Q: A lone histidine sits among the leucines and valines of a helix in our target, a bacterial CinA family protein. How does a 94-residue minibinder meet that surface?

Target: MARGLRLATAESCTGGLLSKVITDLPGASGCYSGGLIAYSNDIKVRHLGVDPMALERHGAVSRIVALQMAFGACRSFSADLAMSVTGIAGPGGGTKDKPVGTVWLAVAMSTGTGIARQELFDGDRTTVRESSVVAVLHMALQAIARL

Starting binder: MSRERAVAFYLRGLLQHVLRFFSSDDIEEVAEKVEEELKSVAKEFKESFLSLLDESEESGGDESPEEERNYENILRVMNRGEKELVEFFRELRQ

Modelled complex:
């Protein structure tokens, strides 16, 4: 018997690459409910319930915003687990404190558990986006195995 | 095999494991199978990636240093993730 678990995504810097990779797999409709590309802060607030104060204080590329994005996707898509990615893929947009390649990844479960991880990926825009997808999938596997 | 195909091959393997966990009611059986398959996929990907580097050098080596560095960067992320997952699944069984 299948577990019947549902998966969702919330993307920013990956621009849909995570959901594209998931949906490339035949049979993904059996567990993937959907995702949101929250490319602007307004969309993170309105559609994922990200706290505007968290965005103001910590920026979109932060632990708290990544977690809120993942929990927001769990709620919005009625998912058991959601993955989120927010970061600076480049070539521009970096700062001294958050250089290009800075990415926050999160996995949230509908039970209230959340895990977040910061990465500093090397490489061009495409490499940072691909690395983000690889890394968040590794995190999701660990989280799923504990359910 | 191009870089894009090699990356896609690795990601397909990871996603098949995710779907297997979501579709199975025996998590310990899936965890054991996932560990075996992760090792196999990682080995095959590394061999495919090294083959791509060799073919590039034999074909005149016109790949830019930046492109070679980008290949190495994503491989590093994959290797670290594989190592962490193998350690995680070993701990999960204890």
């Amino acid at each position: 018997m299948a577990r019947g678990l549902r998966l969702a995504t919330a993307e920013s810097c990956t621009g849909g690459l995570l959901s594209k990779v998931i949906t490339d797999l035949p049979g993904a409709s059996g567990c993937y409910s959907g995702g949101l590309i929250a490319y602007s802060n307004d969309i993170k607030v309105r559609h994922l319930g990200v706290d505007p104060m968290a965005l103001e204080r910590h920026g979109a590329v932060s632990r708290i915003v990544a977690l809120q994005m993942a929990f927001g996707a769990c709620r919005s898509f009625s998912a058991d687990l959601a993955m989120s990615v927010t970061g600076i893929a480049g070539p521009g947009g970096g700062t001294k404190d958050k250089p290009v390649g800075t990415v926050w990844l999160a996995v949230a479960m509908s039970t209230g558990t959340g895990i977040a991880r910061q990465e500093l990926f090397d490489g061009d825009r495409t490499t940072v986006r691909e690395s983000s997808v690889v890394a968040v999938l590794h995190m999701a596997l660990q989280a799923i195995a504990r359910l | 095999m191009s870089r894009e195909r090699a990356v896609a091959f690795y990601l397909r393997g990871l996603l098949q494991h995710v779907l297997r966990f979501f579709s199975s009611d025996d998590i310990e059986e899936v965890a054991e199978k996932v560990e075996e398959e992760l090792k196999s996929v990682a080995k095959e990907f590394k061999e495919s990636f090294l083959s791509l580097l060799d073919e590039s050098e034999e074909s005149g080596g016109d790949e830019s240093p930046e492109e070679e560095r980008n290949y190495e960067n994503i491989l590093r992320v994959m290797n670290r993730g594989e190592k962490e997952l193998v350690e995680f699944f070993r701990e999960l069984r204890q």

A: Mainly with its first and third helices. They cover a hydrophobic stretch around the target's His138, running from Val134 to Ala145, and reach a polar edge at its Asp124, Thr127 and Glu130. Every structure and binding verdict here comes from computation, not measurement. Each variant is compared with the parent sequence, the best design so far, and all mutations are in the binder.

Q: What does Phe22→Leu + Asn70→Gln do?

A: The pair is predicted to improve binding greatly and becomes the parent sequence. At the end of helix 1, Leu22 keeps phenylalanine's packing against target Leu5, Leu7, Cys31 and Ile144 and adds a backbone hydrogen bond to Leu5. In helix 3, the longer Gln70 still bonds to the backbone of target Asp124 but trades a bond to its side chain for one to Thr127. Either mutation could be responsible.

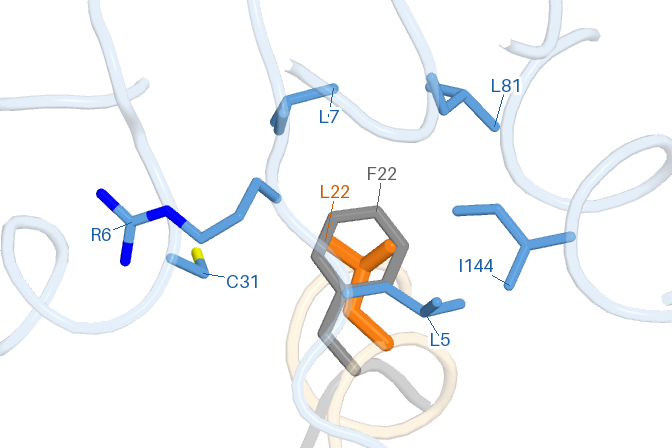
Phe22→Leu near target Leu5, Leu7, Cys31 and Ile144, with the old side chain gray, the new one orange and target residues blue. Throughout, dashed lines are the polar contacts of just the one model drawn; a bond that most other predictions lack is treated as absent in the text.

Q: And Val18→Ile, in helix 1?

A: Predicted affinity is higher, and the mutation stays. Valine rests on target Leu141, while isoleucine also reaches Leu137. Its extra carbon probably fills this hydrophobic patch better.

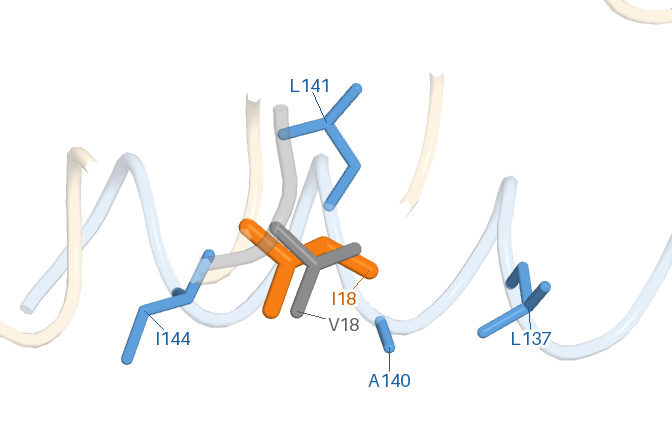
Val18→Ile beside target Leu137, Ala140, Leu141 and Ile144.

Q: How does Leu22→Ile + Gln70→His fare?

A: Predicted binding is about the same, so the parent sequence stands. Ile22 occupies much the same pocket, its backbone bond moving from target Leu5 to Arg3. His70 leaves target Asp124 but hydrogen-bonds to Thr127 and Glu130. The new contacts appear to be a fair exchange.

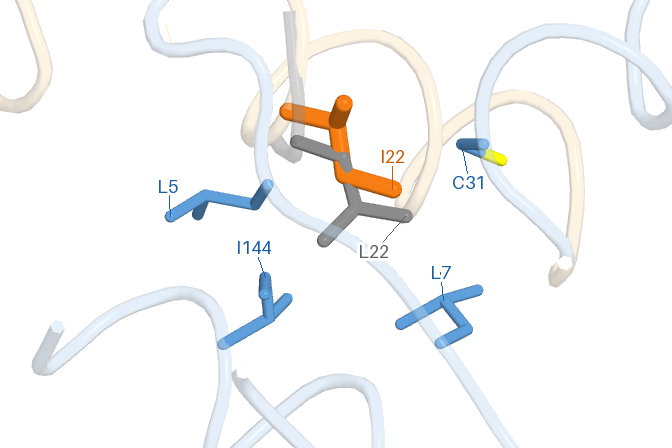
Leu22→Ile among target Leu5, Leu7, Cys31 and Ile144.

Q: What about Arg12→Gln + Gln16→Tyr + Gln70→Asp + Ile74→Thr?

A: Predicted affinity is far lower, and the set is dropped. Positions 12 and 16 slip from packing on target Leu25 to grazing it, and Thr74 loses isoleucine's hold on target Glu130. Asp70 gives up glutamine's hydrogen bonds and puts a negative charge beside target Asp124. Repulsion is plausible, but all four may contribute.

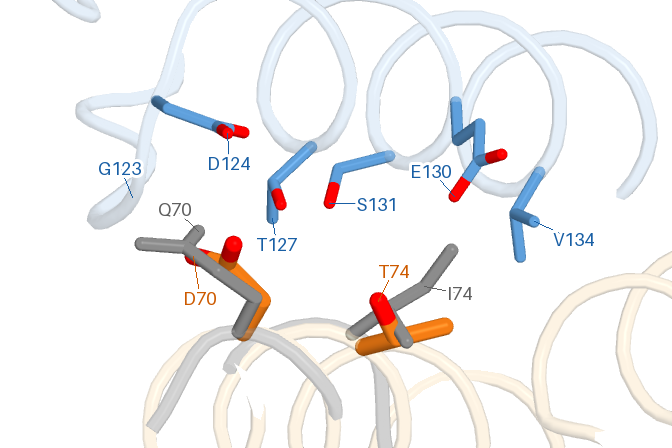
Gln70→Asp + Ile74→Thr near target Asp124, Thr127 and Glu130.

Q: What happens with Glu66→Asp, in helix 3?

A: It is predicted to impair binding and is not kept. Glu66 has no consistent partner in the parent sequence, whereas the shorter aspartate lies close to target Asp124. The two negative charges probably repel.

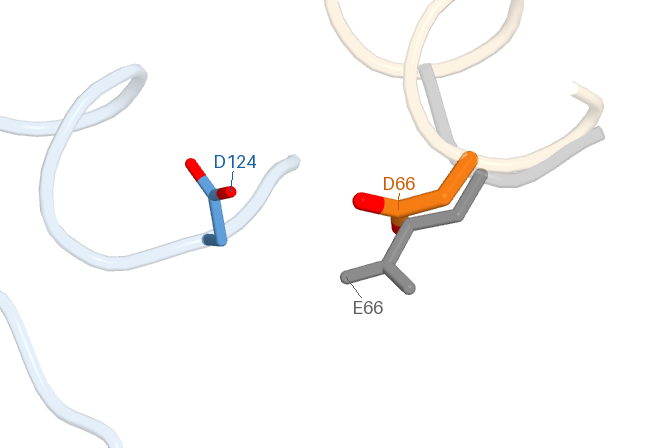
Glu66→Asp beside target Asp124.

Q: And Arg80→Lys, further along that helix?

A: Predicted affinity hardly moves, so arginine remains. Lysine loses the salt bridge to target Glu119 and still sits near the positive Arg117. That bridge may be worth little with a like charge so close.

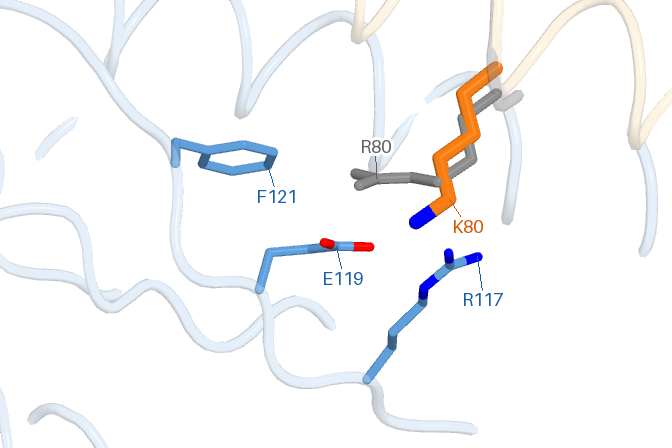
Arg80→Lys near target Arg117, Glu119 and Phe121.

Q: What comes of Leu15→Ala + Leu19→Gln + Glu28→Lys + Asn73→Leu?

A: Together they are predicted to improve binding, and all four enter the parent sequence. The small Ala15 keeps target Val21, loses Ile22 and Leu137, and picks up Leu25. Gln19 retains target Leu25 but leaves Cys31. Leu73 lies against target Asp122 as asparagine does, and position 28, in helix 2, has no lasting contact either way. These contacts don't explain the gain, and no single mutation can be credited.

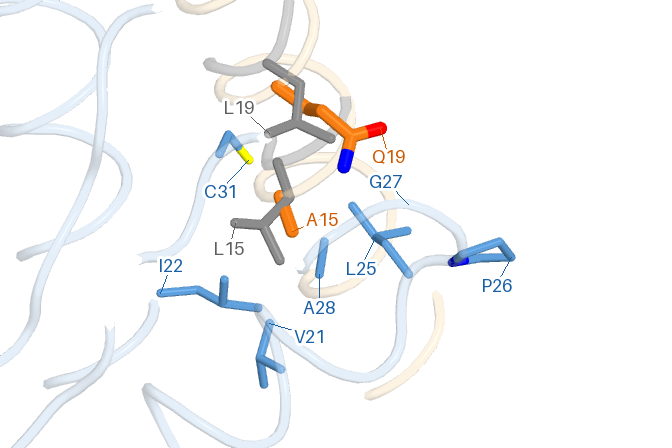
Leu15→Ala + Leu19→Gln near target Val21, Ile22, Leu25 and Cys31.

Q: How about Arg3→Tyr, at the start of helix 1?

A: Predicted binding is essentially unchanged, and arginine is retained. It forms a salt bridge with target Glu130 and a hydrogen bond to Thr127, while tyrosine only hydrogen-bonds to Glu130. A neutral donor seems to suffice.

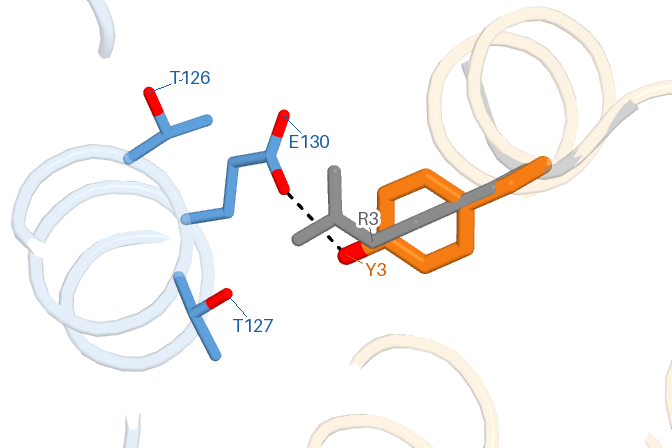
Arg3→Tyr beside target Thr126, Thr127 and Glu130.

Q: What does Leu11→Phe bring?

A: No clear change in predicted affinity, so leucine stays. The ring keeps leucine's contacts with target Val21, Val133 and Val134 and extends to Glu130. There appears to be room for a larger hydrophobic group, but no reward.

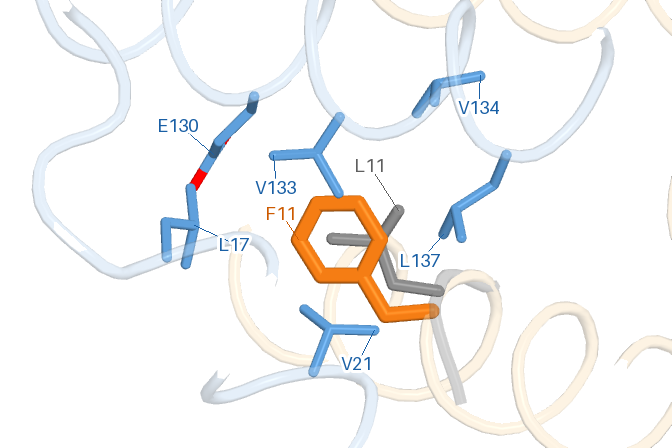
Leu11→Phe among target Val21, Glu130, Val133 and Val134.

Q: And Gln19→Leu + Ser23→Thr + Met78→Gln + Gly81→Met?

A: This variant is predicted to impair binding and is set aside. Leu19 adds target Ala28 and Cys31 to its Leu25 contact, and Thr23, like serine, only skims the target's N-terminus. Met81 reaches target Arg117, Glu119, Ala135 and His138, where glycine makes almost no contact. The polar Gln78, however, loses methionine's packing on target Val134. That loss or crowding at 81 could outweigh the additions, though neither is isolated.

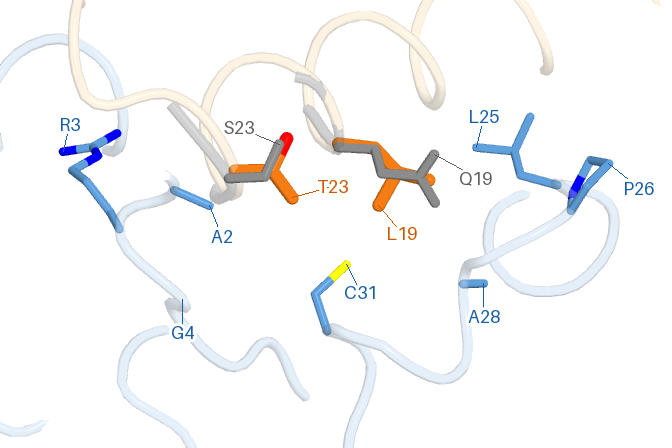
Gln19→Leu + Ser23→Thr near target Ala2, Arg3, Leu25, Ala28 and Cys31.

Q: What about Val77→Leu, in helix 3?

A: Predicted affinity stays level, and valine is kept. Both side chains lie against target Phe121, Ser131 and Val134, so the larger one finds no new partner.

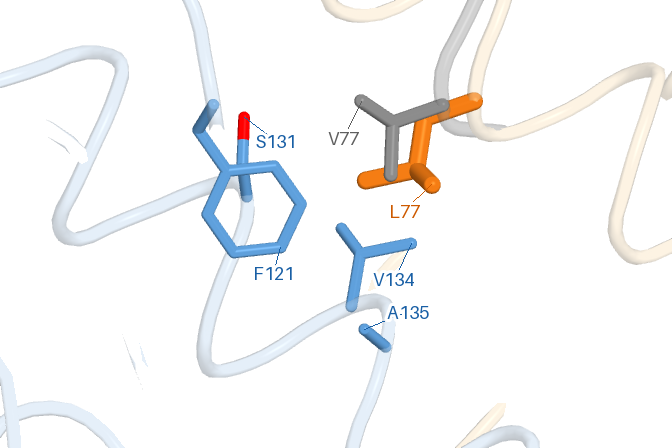
Val77→Leu against target Phe121, Ser131 and Val134.

Q: How does His17→Met, in helix 1, turn out?

A: Predicted affinity is higher, and methionine joins the parent sequence. Both residues touch target Leu141, so no new contact accounts for the gain. A flexible, nonpolar chain may simply suit leucine better than a polar ring does.

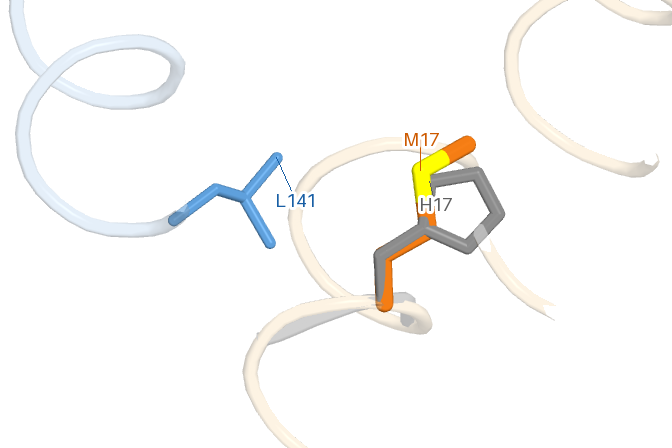
His17→Met beside target Leu141.

Q: What follows from Arg3→Asn + Leu11→Tyr + Gln19→Ile + Asp25→Leu?

A: They are predicted to impair binding severely and are discarded. The short Asn3 loses both of arginine's links, to target Thr127 and Glu130. Tyr11 has the same partners as the tolerated phenylalanine but brings a hydroxyl into a mostly nonpolar pocket. Ile19 packs against target Leu25, Ala28 and Cys31, which glutamine now only brushes, and the binder's Leu25, in a loop, adds target Met1 to its Ala2 contact. The lost polar links and the hydroxyl are reasonable suspects, but the blame can't be divided.

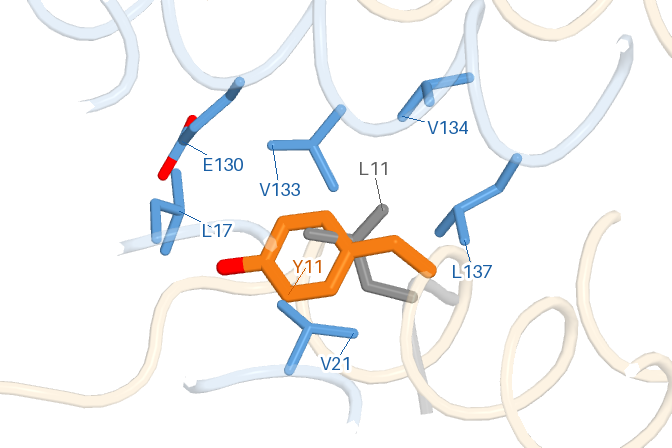
Leu11→Tyr among target Val21, Glu130, Val133 and Val134.

Q: And Gly81→Glu on its own?

A: Predicted binding is much as before, so glycine remains. Glu81 fills space by target Ala135 and His138 and forms a salt bridge with Arg117. But it also approaches the negative target Glu119, and the binder's Glu84 loses its own bridge to Arg117. The gains and losses may cancel.

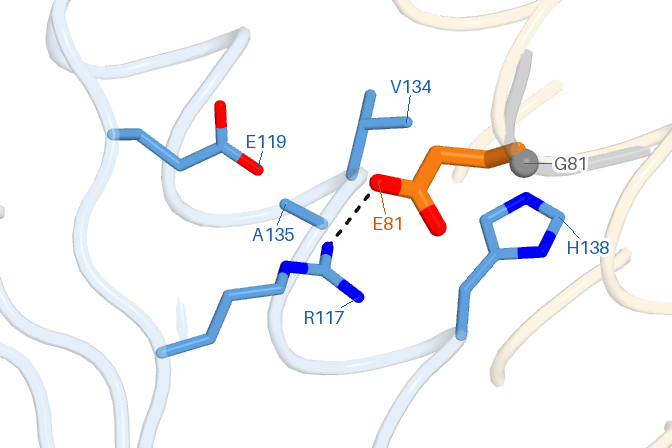
Gly81→Glu near target Arg117, Glu119, Ala135 and His138.

Q: What does Gln16→Arg do?

A: It makes no appreciable difference to predicted affinity and is not adopted. Either side chain rests on target Leu25, and the added charge finds no partner.

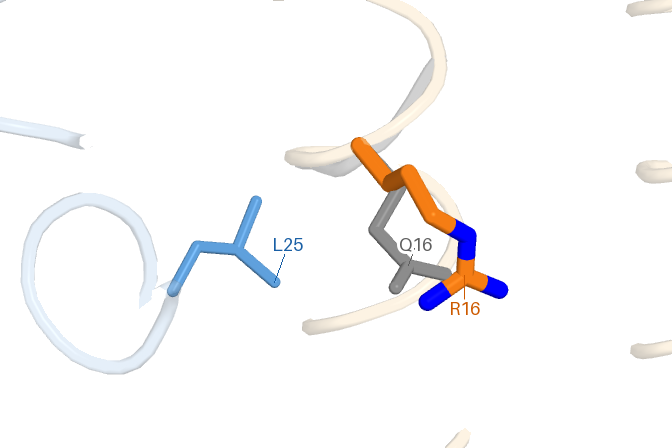
Gln16→Arg beside target Leu25.

Q: Which design comes out best overall?

A: The one carrying Leu15→Ala + His17→Met + Val18→Ile + Leu19→Gln + Phe22→Leu + Glu28→Lys + Asn70→Gln + Asn73→Leu. Its predicted affinity is far higher than the starting binder's, and its interface is modelled with confidence.

Final binder: MSRERAVAFYLRGLAQMIQRFLSSDDIKEVAEKVEEELKSVAKEFKESFLSLLDESEESGGDESPEEERQYELILRVMNRGEKELVEFFRELRQ

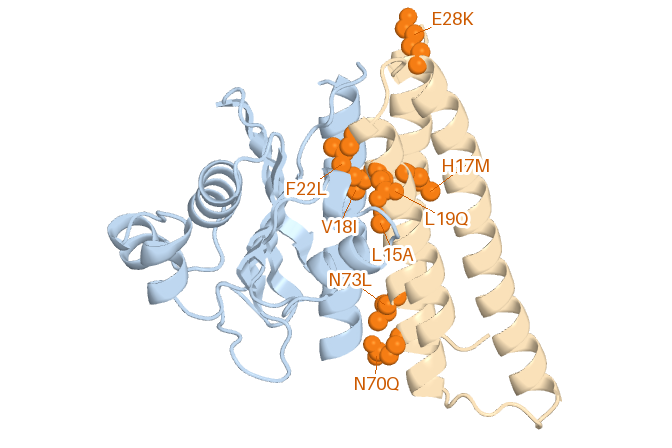
The whole final complex, with the target pale blue, the binder pale orange and side chains that differ from the start as orange spheres.

Q: So what does this target want from a binder?

A: The predictions favor nonpolar side chains along its hydrophobic stretch: the binder's Met17 and Ile18 at target Leu141, Leu or Ile at 22 by target Leu5 and Ile144, and Leu or Phe at 11 and Val or Leu at 77 around target Val134. The binder's Phe21, Leu85 and Phe88 extend that cover, and its Tyr10 hydrogen-bonds to target His138, though none of these four is varied.

At the polar edge, they favor hydrogen-bond donors long enough to reach target Thr127 or Glu130, such as Gln or His at binder position 70 and Arg or Tyr at 3. They disfavor aspartate close to target Asp124 and, less certainly, polar replacements at binder positions 11, 74 and 78. Extra bulk at 11 or 77, or a new salt bridge beside the target's paired Arg117 and Glu119, brings no predicted gain.